# Reading the interface between a minibinder and an ArsR family regulator

The starting design is a helical minibinder of 94 residues that lays its first three helices against a transcriptional regulator of the ArsR family from Rhizobiaceae. Every structure and binding effect described here is a computational prediction, not a measurement.

Target sequence: MNETQAMKAAAGIQAISNAVRIRMIQIMLQGELQVGDLAAKVGLSQSATSQHLQKFKRAGLLVQRKDKQWRYCAIEPKRVEILKRLISAGEERVTASPRTPAQA

Starting design: QSESELLARKYGEKGLDELFEFVRSFGGEKEIIEGLKLLRNIYKSEAKKSKKRIKENKKASEEDRKYQARLEKNLKKVEKYLKAAEKKEKKEKQ

In silico complex, binder last:
Amino acid sequence: MNETQAMKAAAGIQAISNAVRIRMIQIMLQGELQVGDLAAKVGLSQSATSQHLQKFKRAGLLVQRKDKQWRYCAIEPKRVEILKRLISAGEERVTASPRTPAQA
Amino acid sequence: QSESELLARKYGEKGLDELFEFVRSFGGEKEIIEGLKLLRNIYKSEAKKSKKRIKENKKASEEDRKYQARLEKNLKKVEKYLKAAEKKEKKEKQ
């Protein structure tokens, strides 16, 4: 076991300590997608999105794949279940004004 | 606002066990210890800031006091997990 592996838990905590990165996790848990599509969904430039993705990569939460000129990103398969539970457990405990969809 | 405050508010009493499992999922006793130390520092720092705000604010709300109490409870829980992890690592090195 090397020094890089010894630091991944701290990197993991850092990765989930940002609101934009939480949204990125939620999006990537829906399935693999192109980096450009992720950037559009979170309202950031591709450069800014790549900087956030680097934080996931350092923590071992991200897999990336190239298909010709297309770059894809996804949650590391071994991390999917723990991240799903973590995201669910981290929901705001705000019950004063529940967010309902627009009244249909 | 800060990453530390966001984490402390997002993973209060109900979510802390899942946050511990997330830390443990990285494996390795040193990894777990370093992650738990970071969590301890986060909750300790946030509890200190919250306590100072309450002391300096004559109109501390019920919500402020509940948040302070939650931070201190979570800090104690993280310290318990950290001590257990450090004990396990020490035993394994023997």

In the middle of the interface, F22 on binder helix 2 sits among target G12, I16, L61, I82, L83 and L86. Binder V23, L38 and L39 gather around target I13, while binder L7 meets target I16, and binder Y11 and L19 meet target L86. In the loop after helix 2, binder F26 lies against target K8, A9, G12 and R79. Polar contacts surround this nonpolar patch, including salt bridges from binder E3 to target R21 and from binder E18 to target R85.

Each design applies one or two swaps to the template, meaning the best design so far, which at first is the starting design.

## 1. F22→V and G28→V

Versus the template, the design with F22→V and G28→V is predicted to bind far worse. It cannot be placed reliably on the target. Valine probably fills too little of the hydrophobic pocket that holds binder F22. Binder G28 has no lasting target contact, but replacing a loop glycine could strain the fold, so either swap may contribute.

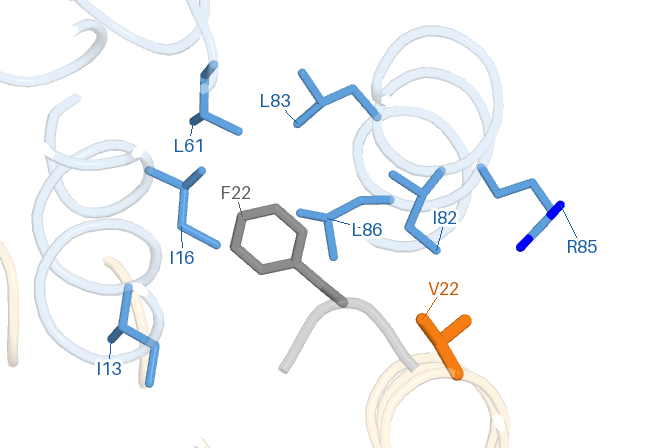
F22→V laid onto the template's pose near target I16, L61 and L86, with the old side chain gray, the new one orange and target residues blue. In every panel, a dashed line is a polar contact in that particular model; a bond that most other predictions lack is treated as absent in the text.

## 2. E31→A

The predicted outcome of E31→A is a gain in binding to the target. On binder helix 3, E31 lies along target Q5 through K8 and hydrogen-bonds to that stretch of backbone. Alanine touches only target A6, and binder E34 now reaches target M7. Perhaps stripping water from the glutamate costs more than its hydrogen bonds repay. This design becomes the template.

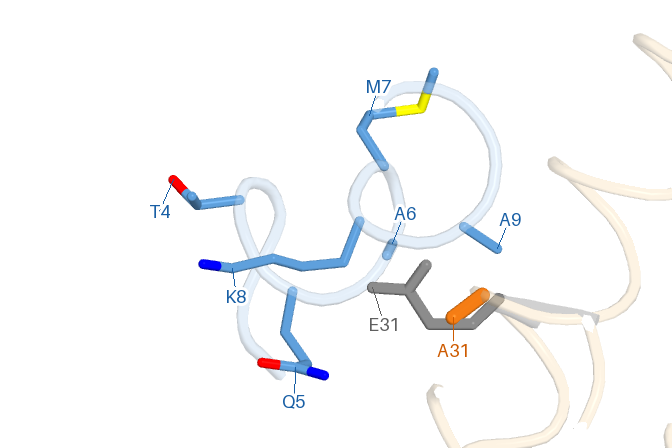
E31→A beside target Q5, A6, M7 and K8.

## 3. V23→A

If we introduce V23→A, we can expect much looser binding. Valine on binder helix 2 rests against target I13, whereas alanine only grazes target A9. Binder F22 picks up I13, but binder L6, E18 and E34 give up contacts. The missing methyl groups probably leave a gap in the nonpolar center.

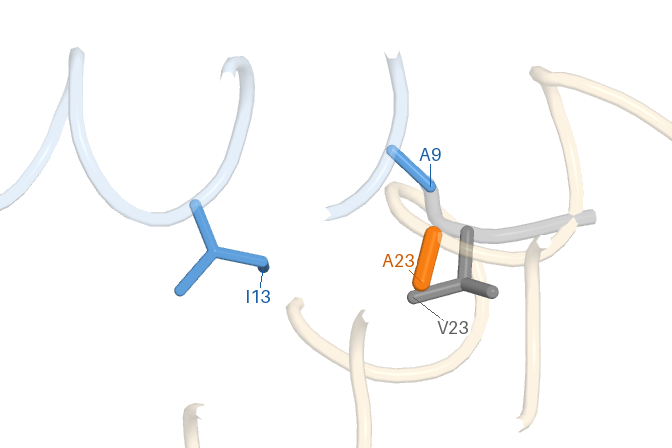
V23→A with target A9 and I13.

## 4. L7→Y and E18→V

After L7→Y and E18→V, the binder shows a large loss in predicted affinity relative to the template. Tyrosine keeps leucine's contact with target I16, spreads onto I13 and S17, and hydrogen-bonds to the I13 backbone. Valine gives up the salt bridge to target R85, although binder E21 forms one instead. The contacts do not readily explain the loss, and the two swaps cannot be separated.

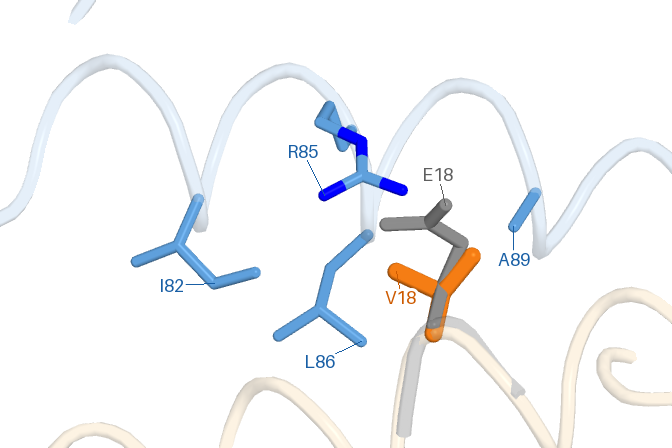
E18→V facing target R85, L86 and A89.

## 5. F22→I and G35→A

Versus the template, F22→I with G35→A is computed to bind far worse, and no dependable bound arrangement emerges. Isoleucine is hydrophobic, but lacks the reach and flat face of phenylalanine. Binder G35, on helix 3, just brushes target A9, A10 and I13, where even an added methyl group might crowd the interface.

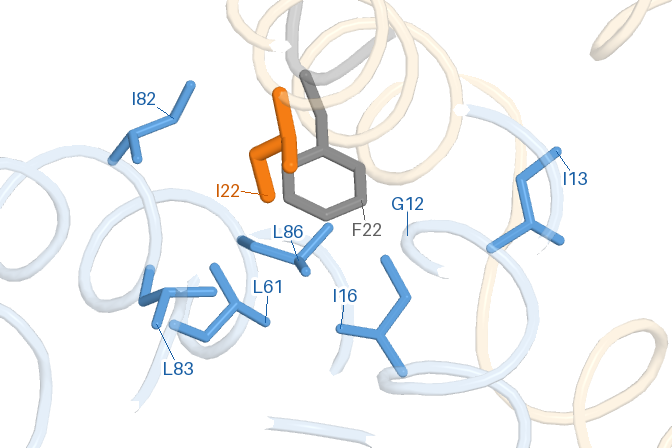
F22→I among target G12, I16, L61, I82, L83 and L86.

## 6. F26→G and L38→K

The modelled outcome of F26→G with L38→K is a loss of binding. Glycine scarcely reaches target K8, A9 and R79, which the ring covers in the template, and binder S25 loses its backbone hydrogen bond to target R79. Lysine retains leucine's contacts with target A10 and I13. The missing ring is a plausible cause, though the new charge could also matter.

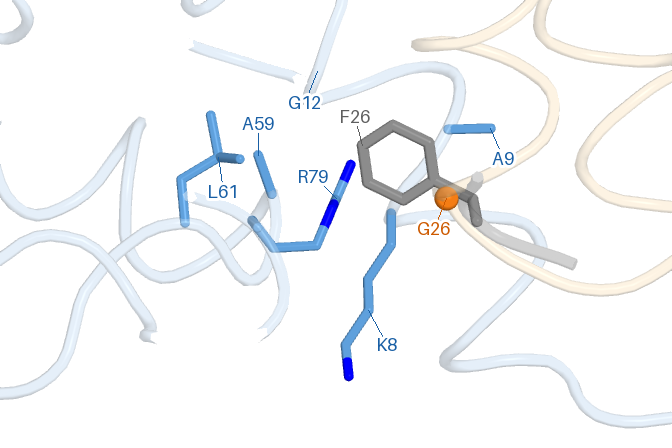
F26→G near target K8, A9, G12 and R79.

## 7. F22→I and K30→D

If we introduce F22→I and K30→D, the prediction is much looser binding, with no trustworthy placement on the target. Binder K30 only skims target M1 and A6 in the template. Every design that replaces binder F22 has now fared similarly with a different partner swap, which suggests that the pocket needs the ring, although none tests this alone.

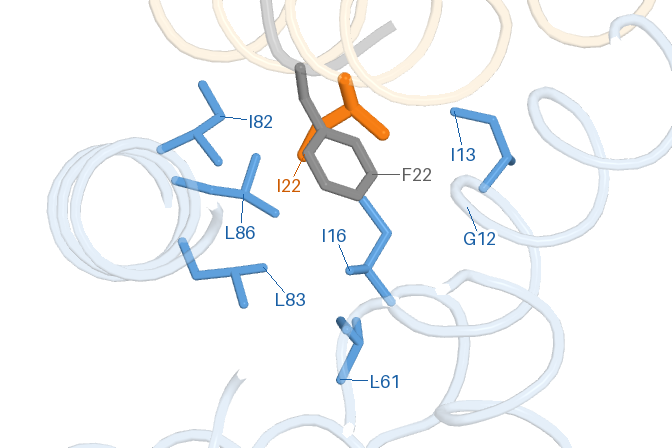
F22→I with target I13, I16, L61 and L86 around it.

## 8. E18→W and E34→V

After E18→W and E34→V, the binder is expected to lose affinity relative to the template. Tryptophan keeps target R85 and A89 as neighbors and adds I82, but cannot form the salt bridge. Binder position 34 shifts from target M7 to A6. Extra nonpolar surface may be a poor trade for charged, well-hydrated side chains at these edges.

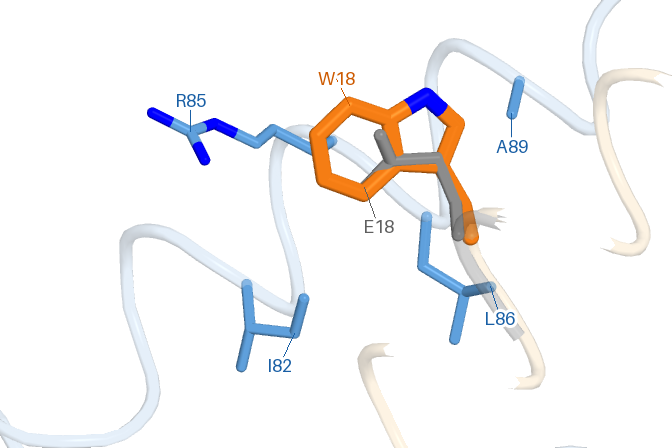
E18→W beside target I82, R85 and A89.

## 9. E3→S and L7→E

Versus the template, E3→S with L7→E is predicted to bind far worse. On binder helix 1, E3 pairs with target R21 and hydrogen-bonds to target N18, and serine does neither. Binder position 7 leaves target I16 for S17, N18 and I22, while binder Y11 loses its hydrogen bond to target L86. Removing both a charge pair and a hydrophobic contact probably unseats this helix.

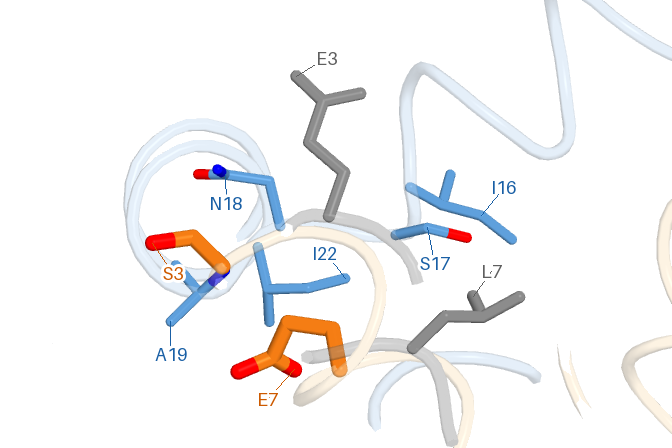
E3→S and L7→E, with the template binder laid onto the new pose, near target I16, S17, N18 and I22.

## 10. E3→R and S25→D

The computed outcome of E3→R with S25→D is a large loss of binding. Arginine keeps only the contact with target S17 and may be repelled by target R21. At the end of binder helix 2, aspartate replaces serine's hydrogen bonds to target R79 with a salt bridge. Gaining a charge pair evidently does not guarantee a better design.

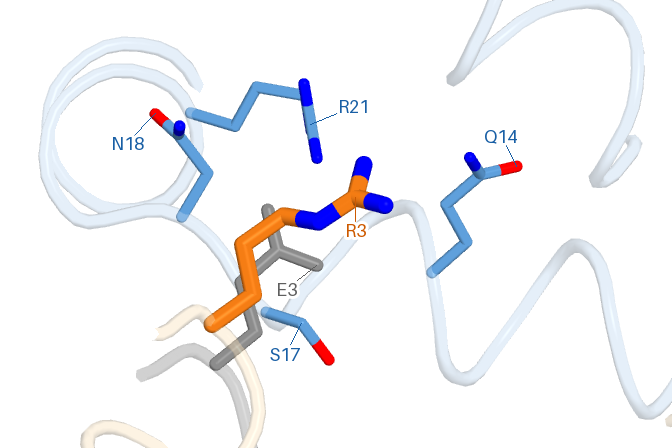
E3→R near target S17, N18 and R21.

## 11. V23→L

If we introduce V23→L, the modelled binding is looser. Leucine still meets target I13, but binder F26 loses target G12, and the contacts of binder helix 3 shift. Since the smaller alanine also does poorly, and by a wider margin, this site seems sized for valine.

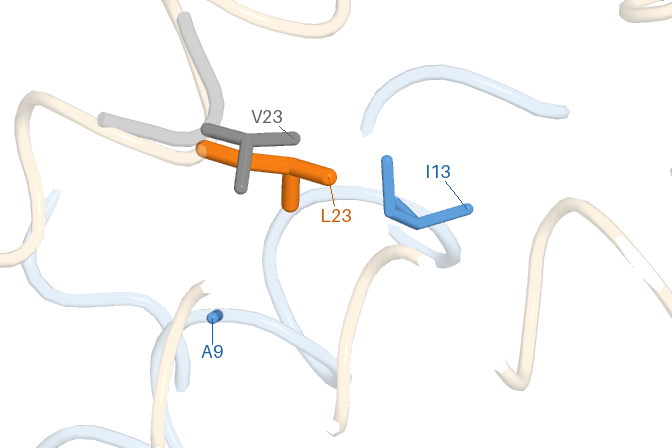
V23→L with target A9 and I13.

## 12. G27→E and L38→Q

After G27→E and L38→Q, the binder shows a predicted gain in affinity over the template. The loop glycine has no lasting target contact, and glutamate only grazes target Q5. Glutamine keeps leucine's contacts with target A10 and I13. Elsewhere, binder K10 gains target I22 and a backbone hydrogen bond with target E91, and binder F22 adds target I13, while binder L6 and F26 give up contacts.

The local contacts do not explain the gain. A subtle reseating of the binder might, but neither swap can take sole credit. Both join E31→A in the template.

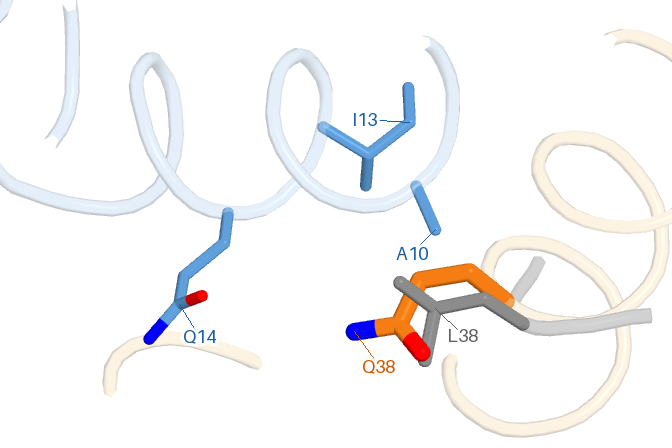
L38→Q beside target A10, I13 and Q14.

## 13. I42→T

Versus the template, I42→T is predicted to bind about equally well. Isoleucine on binder helix 3 makes only glancing contact with target I13, and threonine makes none that persists. Binder L19 now reaches I13, so there is probably little to lose here. The template keeps I42.

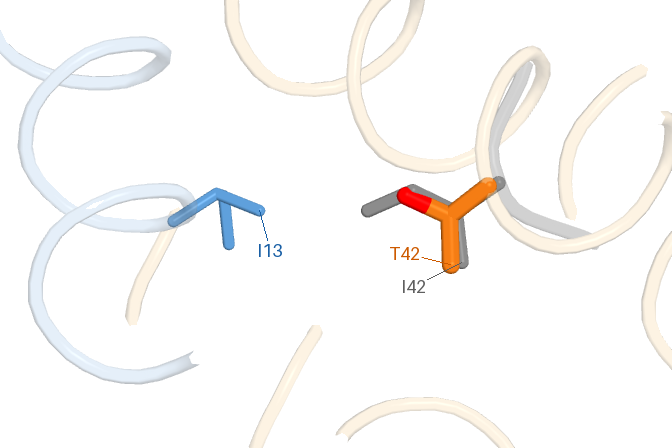
I42→T near target I13.

## 14. E3→T

The expected outcome of E3→T is a loss of binding to the target. Threonine touches target S17 and N18, but forfeits the hydrogen bond to N18 and the salt bridge to R21. Binder K10 also loses its recently gained contacts. This lone swap is the clearest evidence that glutamate's charge and reach suit the site.

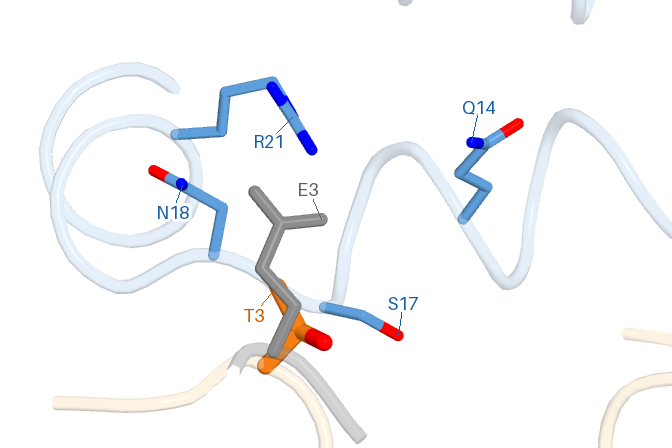
E3→T facing target S17, N18 and R21.

## 15. F26→E

If we introduce F26→E, we see much looser binding in the prediction, and the binder has no reliable position on the target. Target K8 and R79 might look inviting for an acid. However, the ring probably rests on their long hydrocarbon stems and on target A9, a job for which glutamate is poorly suited.

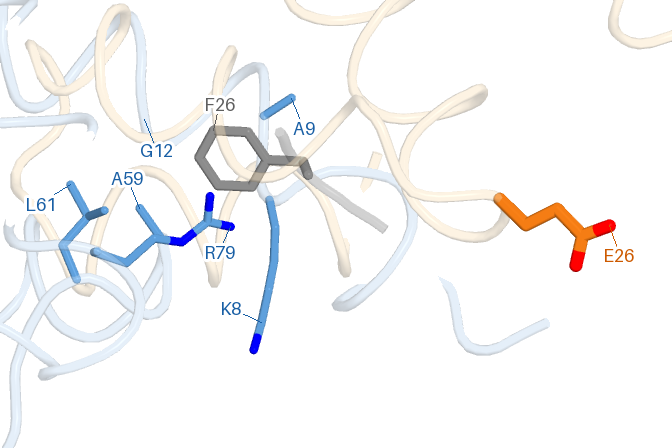
F26→E laid onto the template's pose near target K8, A9 and R79.

## 16. Y11→I and F26→Y

After Y11→I and F26→Y, the binder shows lower computed affinity than the template. Binder Y26 keeps the ring's contacts and adds a hydrogen bond to the backbone of target A59. Binder I11 touches target I22 and L86, but loses G90 and the hydrogen bond to the L86 backbone, and neighboring binder K10 sheds contacts too. The trouble may lie around position 11, though the paired swaps leave that unproven.

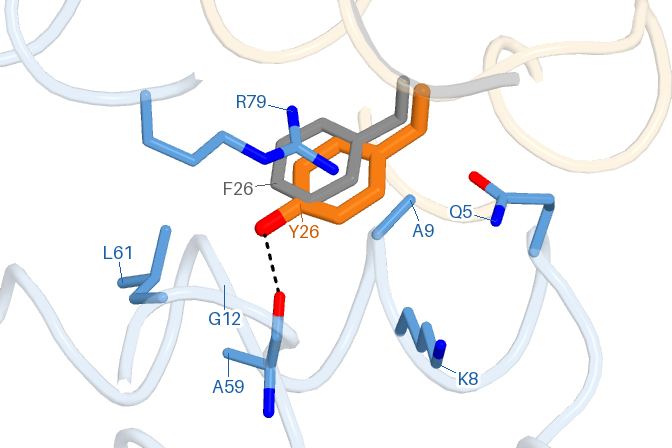
F26→Y among target K8, A9, A59 and R79.

## What this target wants

The best design overall is design 12, which carries G27→E, E31→A and L38→Q. It is predicted to bind better than the starting design, with a confidently modelled interface.

Final design: QSESELLARKYGEKGLDELFEFVRSFEGEKAIIEGLKQLRNIYKSEAKKSKKRIKENKKASEEDRKYQARLEKNLKKVEKYLKAAEKKEKKEKQ

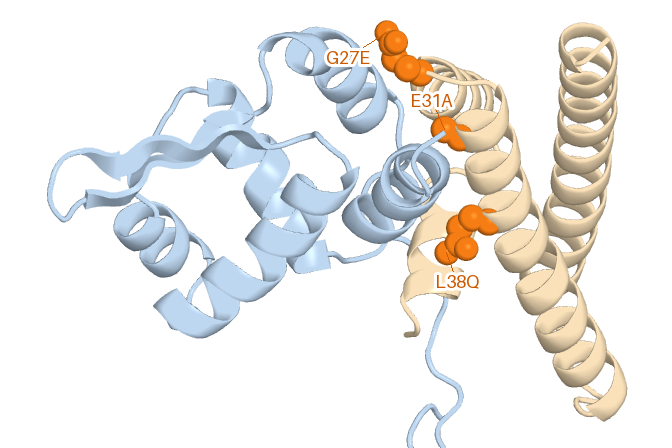
The whole final complex, with the target pale blue, the binder pale orange and the side chains that differ from the start as orange spheres.

The predictions favor a closely fitted nonpolar center: binder F22 in the pocket around target I16, L61 and L86, valine at binder position 23 against target I13, and an aromatic ring at binder position 26. At the edge, they favor binder E3 paired with target R21. Single swaps support positions 3, 23 and 26, while the case for binder F22, L7, Y11, E18 and S25 rests on paired swaps.

The room for improvement appears in binder helix 3 and the loop before it, where the predictions prefer a small alanine at 31, and polar E27 and Q38 taken together. They argue against shrinking the central rings, resizing binder V23, or trading a well-seated hydrophobic side chain for an acid just because positive target residues lie nearby.